# Engineering an antibody Fv against a LuxR family regulator

The target was a LuxR family transcriptional regulator from Pseudomonadota.

Target sequence: MKWLSSTLVAISLALAGPAYSEPIGHSGLIGKWAVDVSRLPIPAEVRPKSVSVTFAEAEGGRLFTRVEVVDPNGAVLYAESVAELNGTPVVVKGNLEADTAAVSMPAPGVLVMQLSRAGVPGSTRIYTVAADRKSMTETAANFGEDGRPVMRTHQFSRVQ

Starting Fv, with heavy (HC) and light (LC) chains each numbered sequentially: VH: EVQLVESGGGLVQPGGSLRLSCAASGFTISNYYMTWVRQAPGKGLEWIGYILPNGDIAYYASWAKSRSTISRDTSKNTVYLQMGSLRAEDMAVYYCARLQVWVYVYIDAWGQGTTVTVSS VL: AIRMTQSPSSFSASTGDRVTITCQASESIGKDLSWYQQKPGKAPKLLIYYADRLRSGVPSRFSGSGSGTDFTLTISSLQPEDFATYYCAQGYGWYFPSIVFGGGTKVEIK

Predicted structure:
């Protein structure tokens, strides 16, 4: 019974406290962000030509998120969603790994995104905008098969 | 129990084609990246390609790209490899495998393989 | 492109020996490295992921270490069932996962 263990971790409810009341545009998150794909440790035949993340304000104070990957052949893969900042799960449209996301913004410039696919937990992604608002760190977190924590970071630069 | 069972190997002629199947049990293939890896006699492991969990999108090693197709049938929980224009160098054991990808990438399950022999 | 170089390509050892196998990446790969064991006529099996995390059910005599470009698989006291070929592989995942194998290291009985 998963709900019993989830209720013992009431910390998630505290993280879903009052929504960030100012427009998302004041967070430093809004805009387009890209990674330098030439520095990724990926063989050339599967290395994407580009990877970008766009954050934009949607109606009702919701967040629009679009991840866009241009594959080695020029085809576009994407994931996009429109979500309230209160942790309510939404459908992720597109053809990347996740089909469900929930987001919250516990502080200006910090976005927490919980991902899953087909009811199976995926990674947690945390986006942290640097003080200069020109760079952003994505921290991906999950657990290995043995239950031990695993984490990875990627650096983005603002394009827009 | 996670199992992968490859089939469809055997003797093929040069210039011919292979069609391999990988039946999965103990998990749902549409939740994972599935990959094919081959091994020529006395040689190392050679990656062929993988198929994404949410569609019929697949990616291939550059040597395999022009003559290989990886596909699946989710209703049969089965992944396929088709490869044409076969040559003697394609003689190998072909393995189906499951990738873990969320943060780190590694193969956490392998089939026992199916052998393809190319006669000259 | 990432290339994985294993050394030695083969060697002979006796039961009870401490065995060390090296894997070198052509570029820094952090800890994105896994180790596989393959016995003759069998499929490979995963021993270690994330450079040093032992898979459940793998004996504790196996260990991995390293980061960046230089990685080591160690068998602290070689057992009869450990005579096999060992492969390292770089595995990178972020929207576009990839895997690149080393050439293998064959451990033969002396």
């Amino acid at each position: 019974m998963k709900w019993l263990s989830s209720t013992l971790v009431a910390i998630s409810l505290a993280l879903a406290g009052p929504a960030y009341s100012e427009p998302i545009g004041h967070s430093g998150l809004i805009g387009k962000w890209a990674v330098d794909v030439s520095r990724l440790p990926i063989p050339a035949e599967v290395r994407p030509k580009s990877v970008s993340v766009t954050f934009a304000e949607a109606e009702g104070g919701r967040l629009f998120t679009r991840v866009e990957v241009v594959d080695p052949n020029g085809a576009v893969l994407y994931a996009e969603s429109v979500a309230e900042l209160n942790g309510t799960p939404v459908v992720v449209k597109g053809n990347l790994e996740a089909d469900t996301a929930a987001v919250s913004m516990p502080a200006p410039g910090v976005l927490v995104m919980q991902l899953s696919r087909a009811g199976v937990p995926g990674s947690t992604r945390i986006y942290t905008v640097a003080a200069d608002r020109k760079s952003m760190t994505e921290t991906a977190a999950n657990f290995g098969e043995d239950g031990r924590p695993v984490m990875r970071t990627h650096q983005f630069s603002r394009v827009q | 129990e996670v199992q992968l069972v490859e089939s469809g190997g055997g003797l093929v002629q040069p210039g011919g084609s292979l069609r391999l199947s990988c039946a999965a049990s103990g998990f749902t293939i549409s939740n994972y990246y599935m990959t094919w890896v081959r091994q020529a006699p006395g040689k190392g492991l050679e990656w062929i390609g993988y198929i994404l969990p949410n569609g019929d999108i697949a990616y291939y090693a550059s040597w395999a790209k022009s003559r290989s197709t990886i596909s699946r049938d989710t209703s049969k929980n089965t992944v396929y490899l088709q490869m044409g224009s076969l040559r003697a160098e394609d003689m190998a054991v072909y393995y189906c495998a499951r990738l873990q990808v969320w943060v780190y990438v590694y193969i956490d399950a392998w089939g026992q393989g199916t052998t393809v022999t190319v006669s000259s | 492109a990432i290339r994985m170089t294993q050394s030695p390509s083969s060697f002979s050892a006796s039961t009870g020996d401490r065995v060390t196998i090296t894997c070198q990446a052509s570029e820094s790969i952090g800890k994105d490295l896994s180790w596989y064991q393959q016995k003759p006529g069998k499929a490979p099996k995963l021993l270690i992921y994330y450079a040093d995390r032992l898979r459940s059910g793998v004996p504790s005599r196996f260990s991995g270490s390293g980061s960046g470009t230089d990685f080591t698989l160690t068998i602290s006291s070689l057992q009869p069932e450990d005579f096999a070929t060992y492969y390292c592989a770089q595995g990178y995942g972020w929207y576009f996962p990839s895997i690149v194998f080393g050439g293998g290291t064959k451990v033969e009985i002396k």

Binding was never measured, and all structures and outcomes described here are computed predictions.

## Round 1

With HC V103N in place, predicted binding rose. In CDR-H3, valine had rested against target N142 and V150; the polar asparagine gave up that packing but kept the backbone hydrogen bond to target R152. Meanwhile, LC Y50 settled against target V150 and LC R53 formed a salt bridge with target D146, so the benefit may have been indirect. This variant became the baseline.

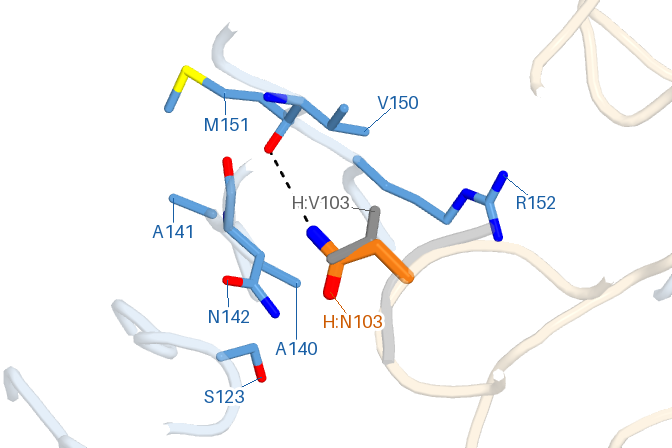
HC V103N is shown near target N142, V150 and R152, with the old side chain gray, the new one orange and target residues blue. Dashes in these pictures mark polar contacts in a single prediction; the text goes by what most predictions agree on, which may be fewer bonds.

## Round 2

The HC Y59P + LC R53K variant was predicted to bind less tightly than the baseline and was dropped. In CDR-H2, tyrosine had hydrogen-bonded to target D71 and lain against D71 and P72, whereas proline only grazed D71. In CDR-L2, lysine lost arginine's salt bridge to target D146 and its hydrogen bonds to the R148 and P149 backbone, yet remained near the like charge of R148. Either change could have caused the decline.

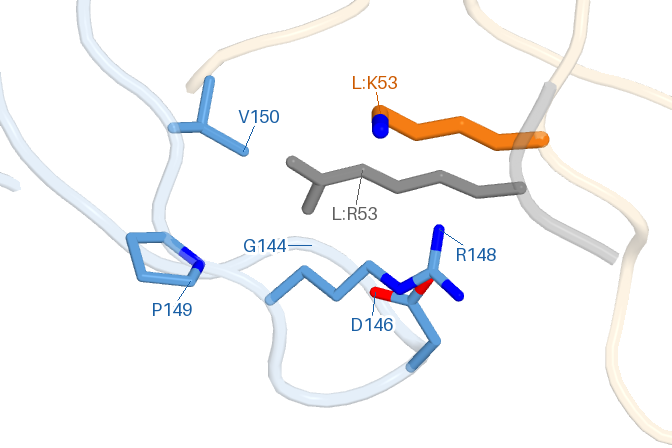
LC R53K is shown with target D146, R148 and P149.

## Round 3

As a result of HC W102F + LC S98N, predicted affinity declined, and the baseline stood. The CDR-H3 tryptophan had spanned target E97, A98, L115 and G122, but the smaller phenylalanine reached only E97 and G122. In CDR-L3, asparagine kept serine's contact with target P43 and added V46. Reduced ring surface was a plausible cause, although the changes were not separated.

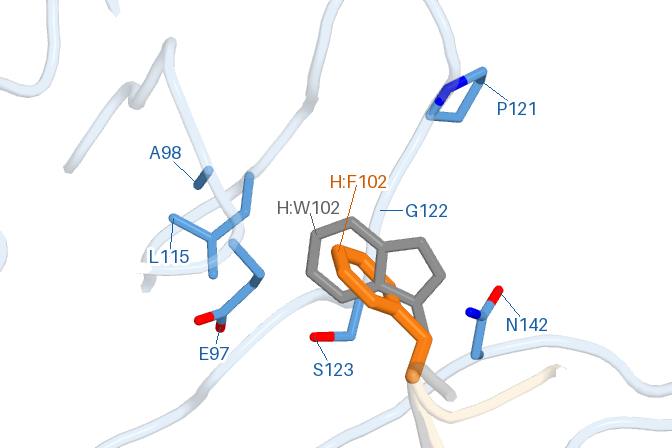
HC W102F is shown with target E97, A98, L115 and G122.

## Round 4

What HC L52G + HC N54D did to predicted binding was to lower it, so neither CDR-H2 change was kept. Glycine removed leucine's faint contact with target L77 and N95. Aspartate gained a salt bridge to target R117 but lost asparagine's hydrogen bonds to the backbone of target G94 and L96. Unlike an amide, a carboxylate cannot donate hydrogen bonds, which may have contributed.

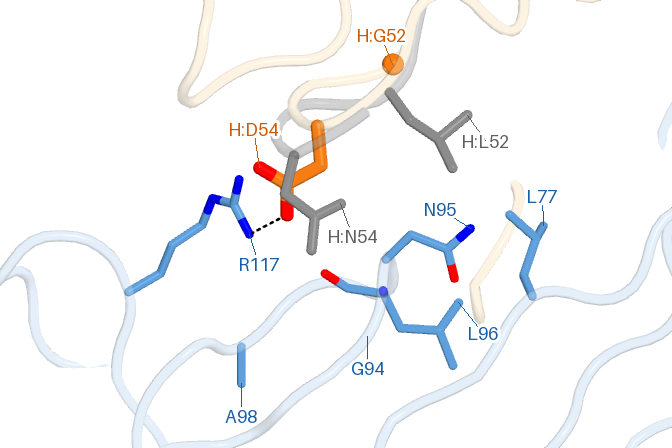
HC L52G + HC N54D is shown with target L77, G94, N95, L96 and R117.

## Round 5

Once LC D32G + LC Y50L was introduced, the Fv was predicted to bind about as before, and the baseline stayed. Glycine erased the CDR-L1 salt bridge to target R152, while leucine in CDR-L2 took over tyrosine's packing against target V150. The salt bridge appeared dispensable, unless the leucine was compensating for its loss.

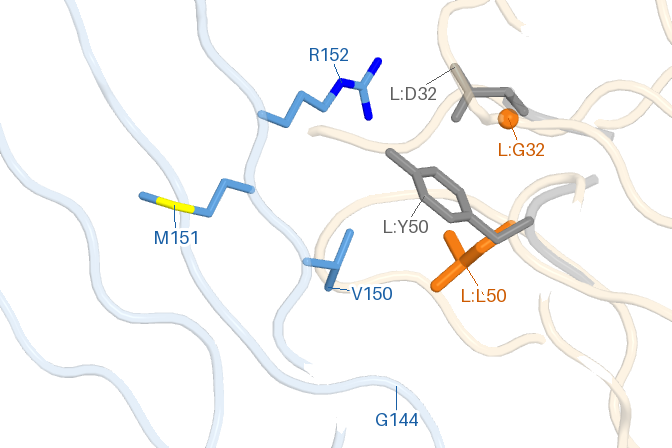
LC D32G + LC Y50L is shown with target V150 and R152.

## Round 6

With LC W94Y in place, modelled binding fell, and tryptophan was retained. This CDR-L3 residue had nestled among target V35, L40, V51, H154 and F156, hydrogen-bonding to E138 and H154. Tyrosine preserved much of this but lost the F156 contact and the bond to H154. The largely hydrophobic pocket seemed to need more than an aromatic ring alone.

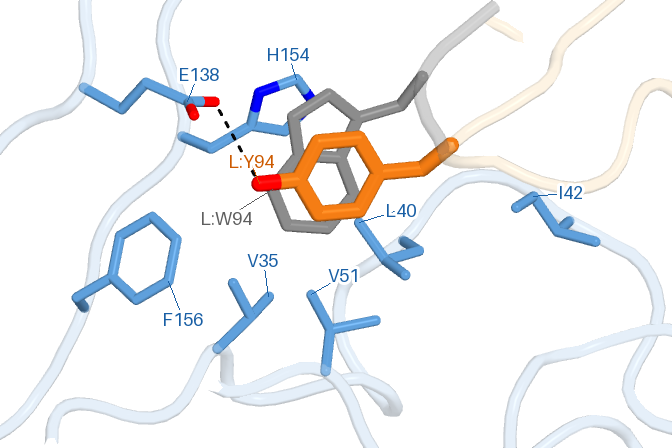
LC W94Y is shown with target V35, L40, E138, H154 and F156.

## Round 7

The LC S98D variant was predicted to bind less tightly than the baseline and was set aside. Serine had lain against target P43, whereas aspartate met V46, and framework residue HC W47 lost its own contact with that valine. A larger, charged side chain probably suited this nonpolar target loop poorly.

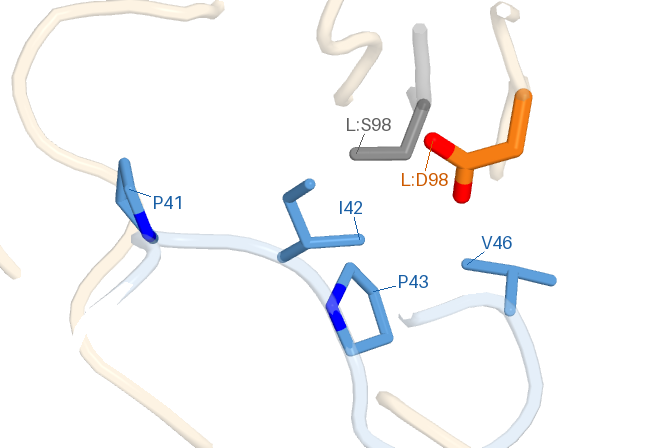
LC S98D is shown with target P41, I42, P43 and V46.

## Round 8

As a result of LC W94I, computed affinity dropped, so tryptophan again stayed. Isoleucine still touched target L40, V51 and H154, but it missed V35 and F156 and could not hydrogen-bond to E138 or H154. Together with the tyrosine result, this suggested that the pocket rewarded both the breadth and the hydrogen bonding of tryptophan.

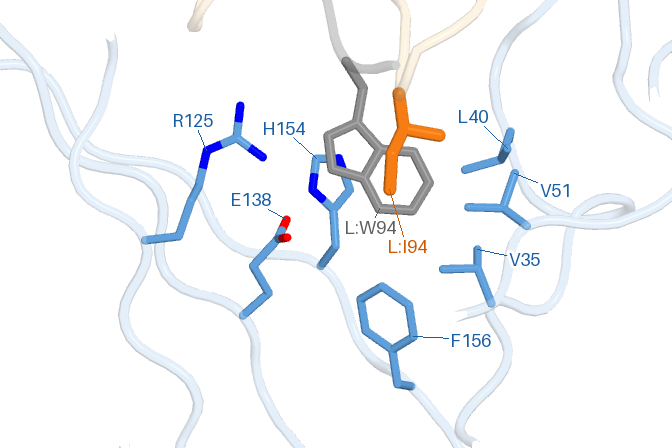
LC W94I is shown with target V35, V51, E138, H154 and F156.

## Round 9

The effect of HC Y104T + LC P97A was that predicted binding went up, and both changes entered the baseline. In CDR-H3, tyrosine had pressed against target V150, while threonine only brushed V150 and R152. In CDR-L3, alanine, like proline, hardly reached target V46. These local contacts did not explain the gain. The loops may have settled differently, since HC W102 picked up target S123 and N142, but neither change could be credited alone.

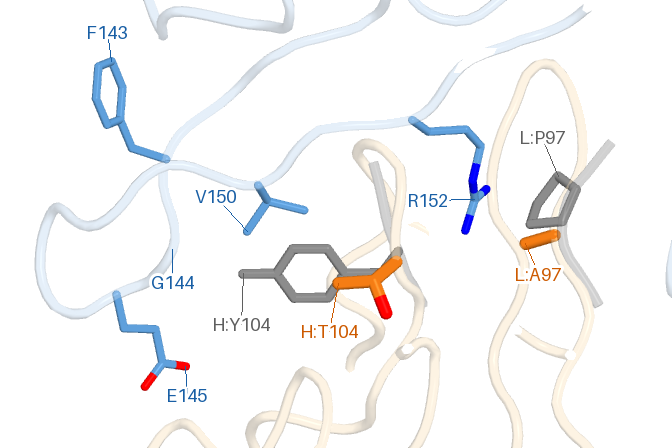
HC Y104T + LC P97A is shown with target V150 and R152.

## Round 10

Once HC N31G + LC F96T was made, predicted binding remained much as before, and the pair was not carried forward. The CDR-H1 asparagine had only skimmed target A118, so glycine had little to lose. In CDR-L3, phenylalanine had touched target I42 and P48; threonine kept P48 and hydrogen-bonded to the backbone of target V46. That polar contact may have offset the lost packing.

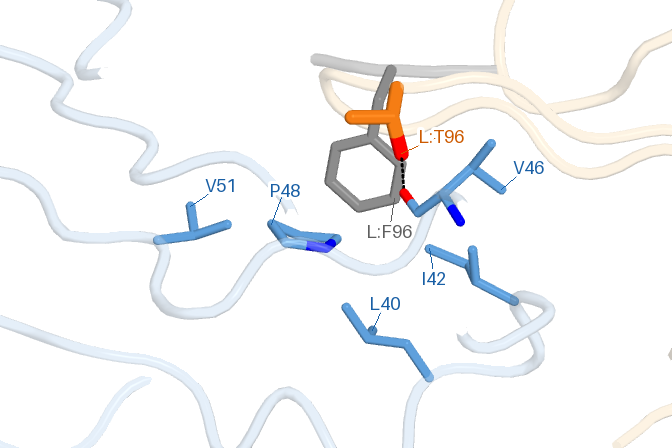
LC F96T is shown with target I42, V46 and P48.

## Round 11

With LC G30E in place, predicted binding stayed level, and glycine was kept. This CDR-L1 position had made no lasting contact with the target. Glutamate came just within reach of target R152 without forming a salt bridge, so it was probably too peripheral for its charge to help.

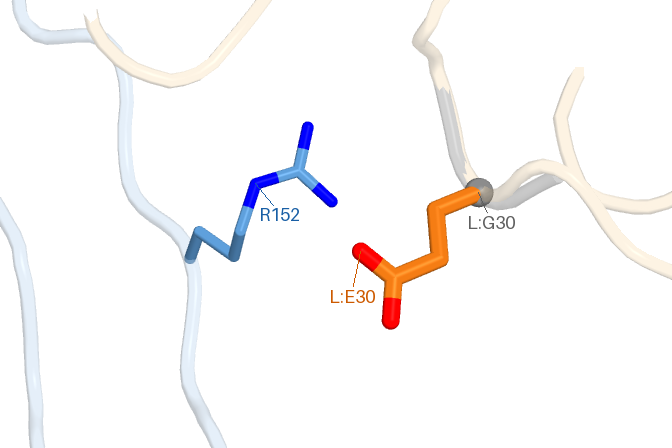
LC G30E is shown with target R152.

## Round 12

The LC Y50L variant was predicted to bind about as tightly as the baseline, which was left unchanged. Leucine maintained the packing against target V150 but lost tyrosine's hydrogen bond to the backbone of target M151. In keeping with round 5, nonpolar contact appeared sufficient here.

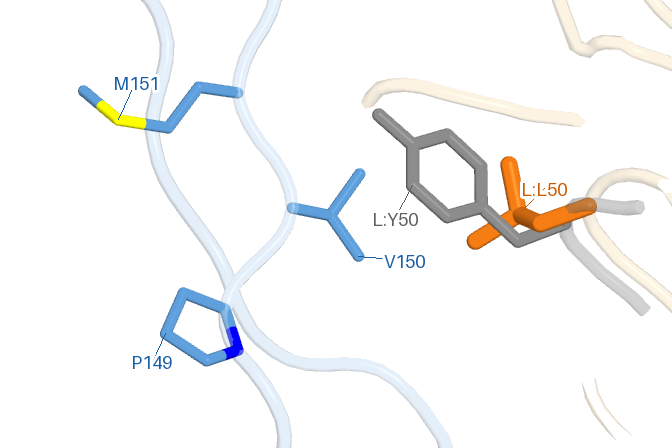
LC Y50L is shown with target P149, V150 and M151.

## Round 13

As a result of HC Q100R, predicted affinity increased, and the change joined the baseline. The CDR-H3 glutamine had had no stable partner on the target, whereas the longer, positive arginine formed a salt bridge with target E145. That pairing plausibly helped, particularly as the acidic HC D108 also lay near this glutamate. Neighbouring contacts shifted too: HC W102 left target E97, G122 and S123 and gained F143, and HC N103 hydrogen-bonded to the backbone of target A140.

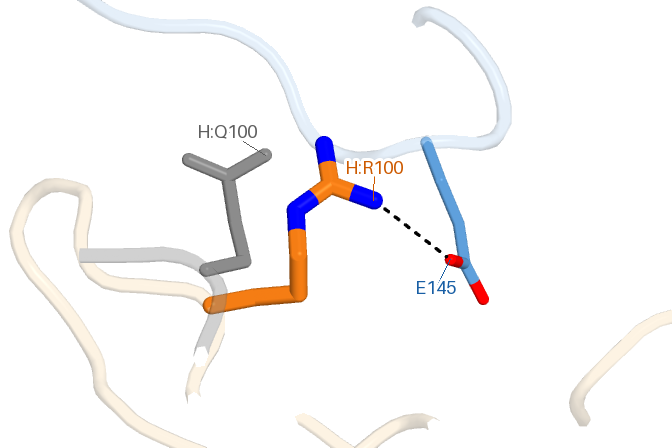
HC Q100R is shown with target E145.

## Round 14

What happened with LC R55Y was that modelled binding stayed put, so arginine remained. The change exchanged a CDR-L2 salt bridge to target E145 for a glancing contact. With HC R100 already pairing with that glutamate, another positive partner may have added little.

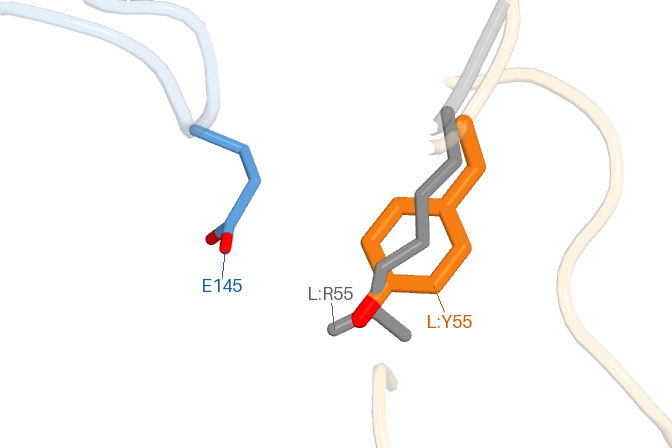
LC R55Y is shown with target E145.

## Round 15

Once HC N54D was introduced alone, the Fv was expected to bind about as before, and the change was not kept. By now asparagine made only marginal contact with target N95 and R117, and aspartate's salt bridge to R117 brought no clear benefit. This cast suspicion on HC L52G in round 4, although the asparagine had then had hydrogen bonds to lose.

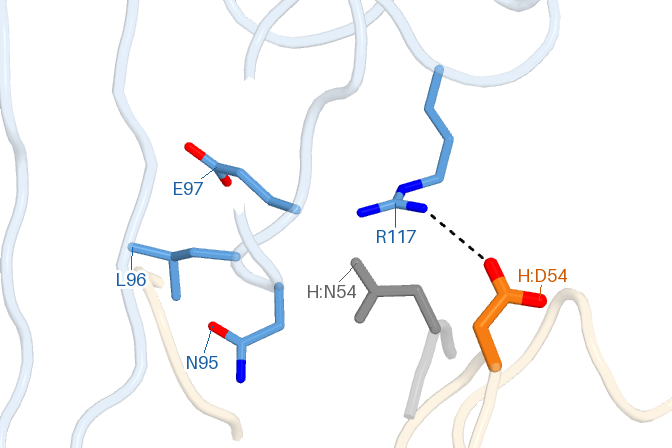
HC N54D is shown with target N95 and R117.

## Round 16

With LC Y49F + LC Y95K in place, predicted binding fell, and the baseline held. In the framework, phenylalanine lay against target E145 and D146 but lacked the hydroxyl for tyrosine's hydrogen bond to D146. In CDR-L3, LC Y95 had sat against target V51, V67, V69 and L96 and hydrogen-bonded to R125. Lysine kept the valine contacts and formed salt bridges with target E97 and E138, but brought its charge close to R125. Repulsion and the cost of burying a charge may have outweighed those bridges, though the framework change could also have contributed.

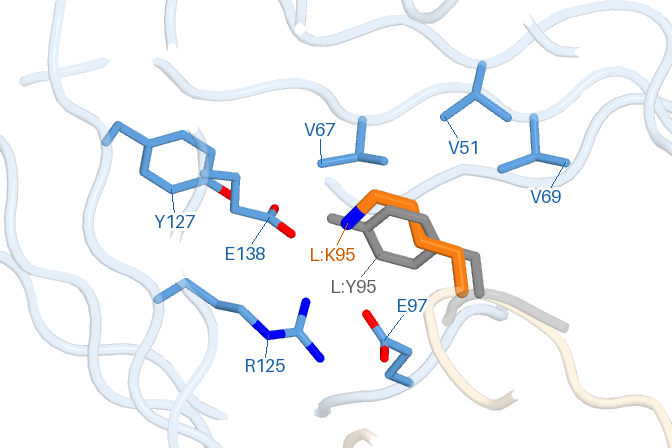
LC Y95K is shown with target V51, V67, V69, E97, R125 and E138.

## Round 17

The LC R55K + LC S98R variant was predicted to bind far less tightly than the baseline and was discarded. Lysine preserved the salt bridge to target E145. At LC position 98, arginine traded serine's contact with target I42 for packing and a backbone hydrogen bond at V46. Elsewhere, HC Y50 lost touch with target V46 and HC Y59 lost its hydrogen bond to target D71. Since LC position 55 had tolerated tyrosine, crowding by the new arginine was the likelier cause, though it was not tested alone.

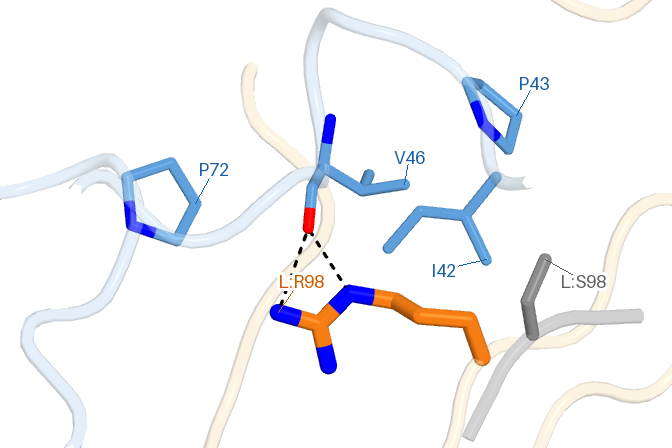
LC S98R is shown with target I42, P43, V46 and P72.

## The resulting design

The best design carried HC Q100R + HC V103N + HC Y104T + LC P97A. It was predicted to bind far better than the starting Fv, with a confidently modelled interface.

Final sequence: VH: EVQLVESGGGLVQPGGSLRLSCAASGFTISNYYMTWVRQAPGKGLEWIGYILPNGDIAYYASWAKSRSTISRDTSKNTVYLQMGSLRAEDMAVYYCARLRVWNTVYIDAWGQGTTVTVSS VL: AIRMTQSPSSFSASTGDRVTITCQASESIGKDLSWYQQKPGKAPKLLIYYADRLRSGVPSRFSGSGSGTDFTLTISSLQPEDFATYYCAQGYGWYFASIVFGGGTKVEIK

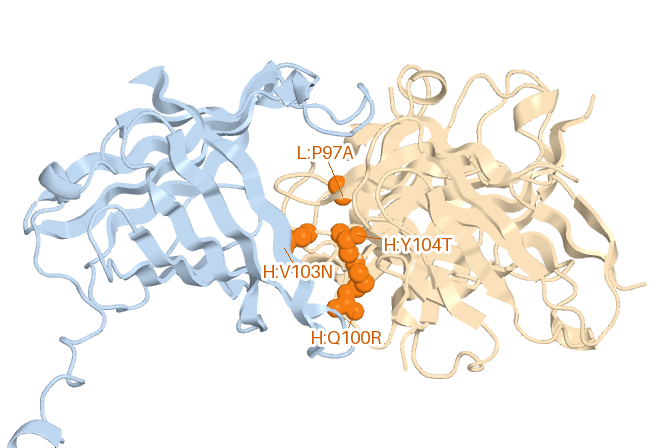
The whole final complex is shown with the target pale blue, the binder pale orange and side chains that differ from the start as orange spheres.

## What this target wants from a binder

The predictions favored an aromatic core in CDR-L3: LC W94 filling the pocket around target V35, H154 and F156, and probably LC Y95 lying across the neighbouring valines. In CDR-H3, they favored arginine at HC 100 opposite target E145, and asparagine at HC 103, which ended up hydrogen-bonded to the target backbone. The smaller HC T104 and LC A97 were favored as a pair. HC Y59, HC W102 and LC R53 also seemed worth preserving, although each was replaced only alongside another change.

The predictions argued against shrinking LC W94 and, less directly, against placing a positive charge beside target R125. They favored a small residue at LC 98, where every variant with a larger side chain fared worse, whatever its charge. LC positions 30, 50 and 55 were more forgiving. A new salt bridge did not by itself ensure better predicted binding, and added charge was favored only where it found a partner from a position that had no contacts to give up.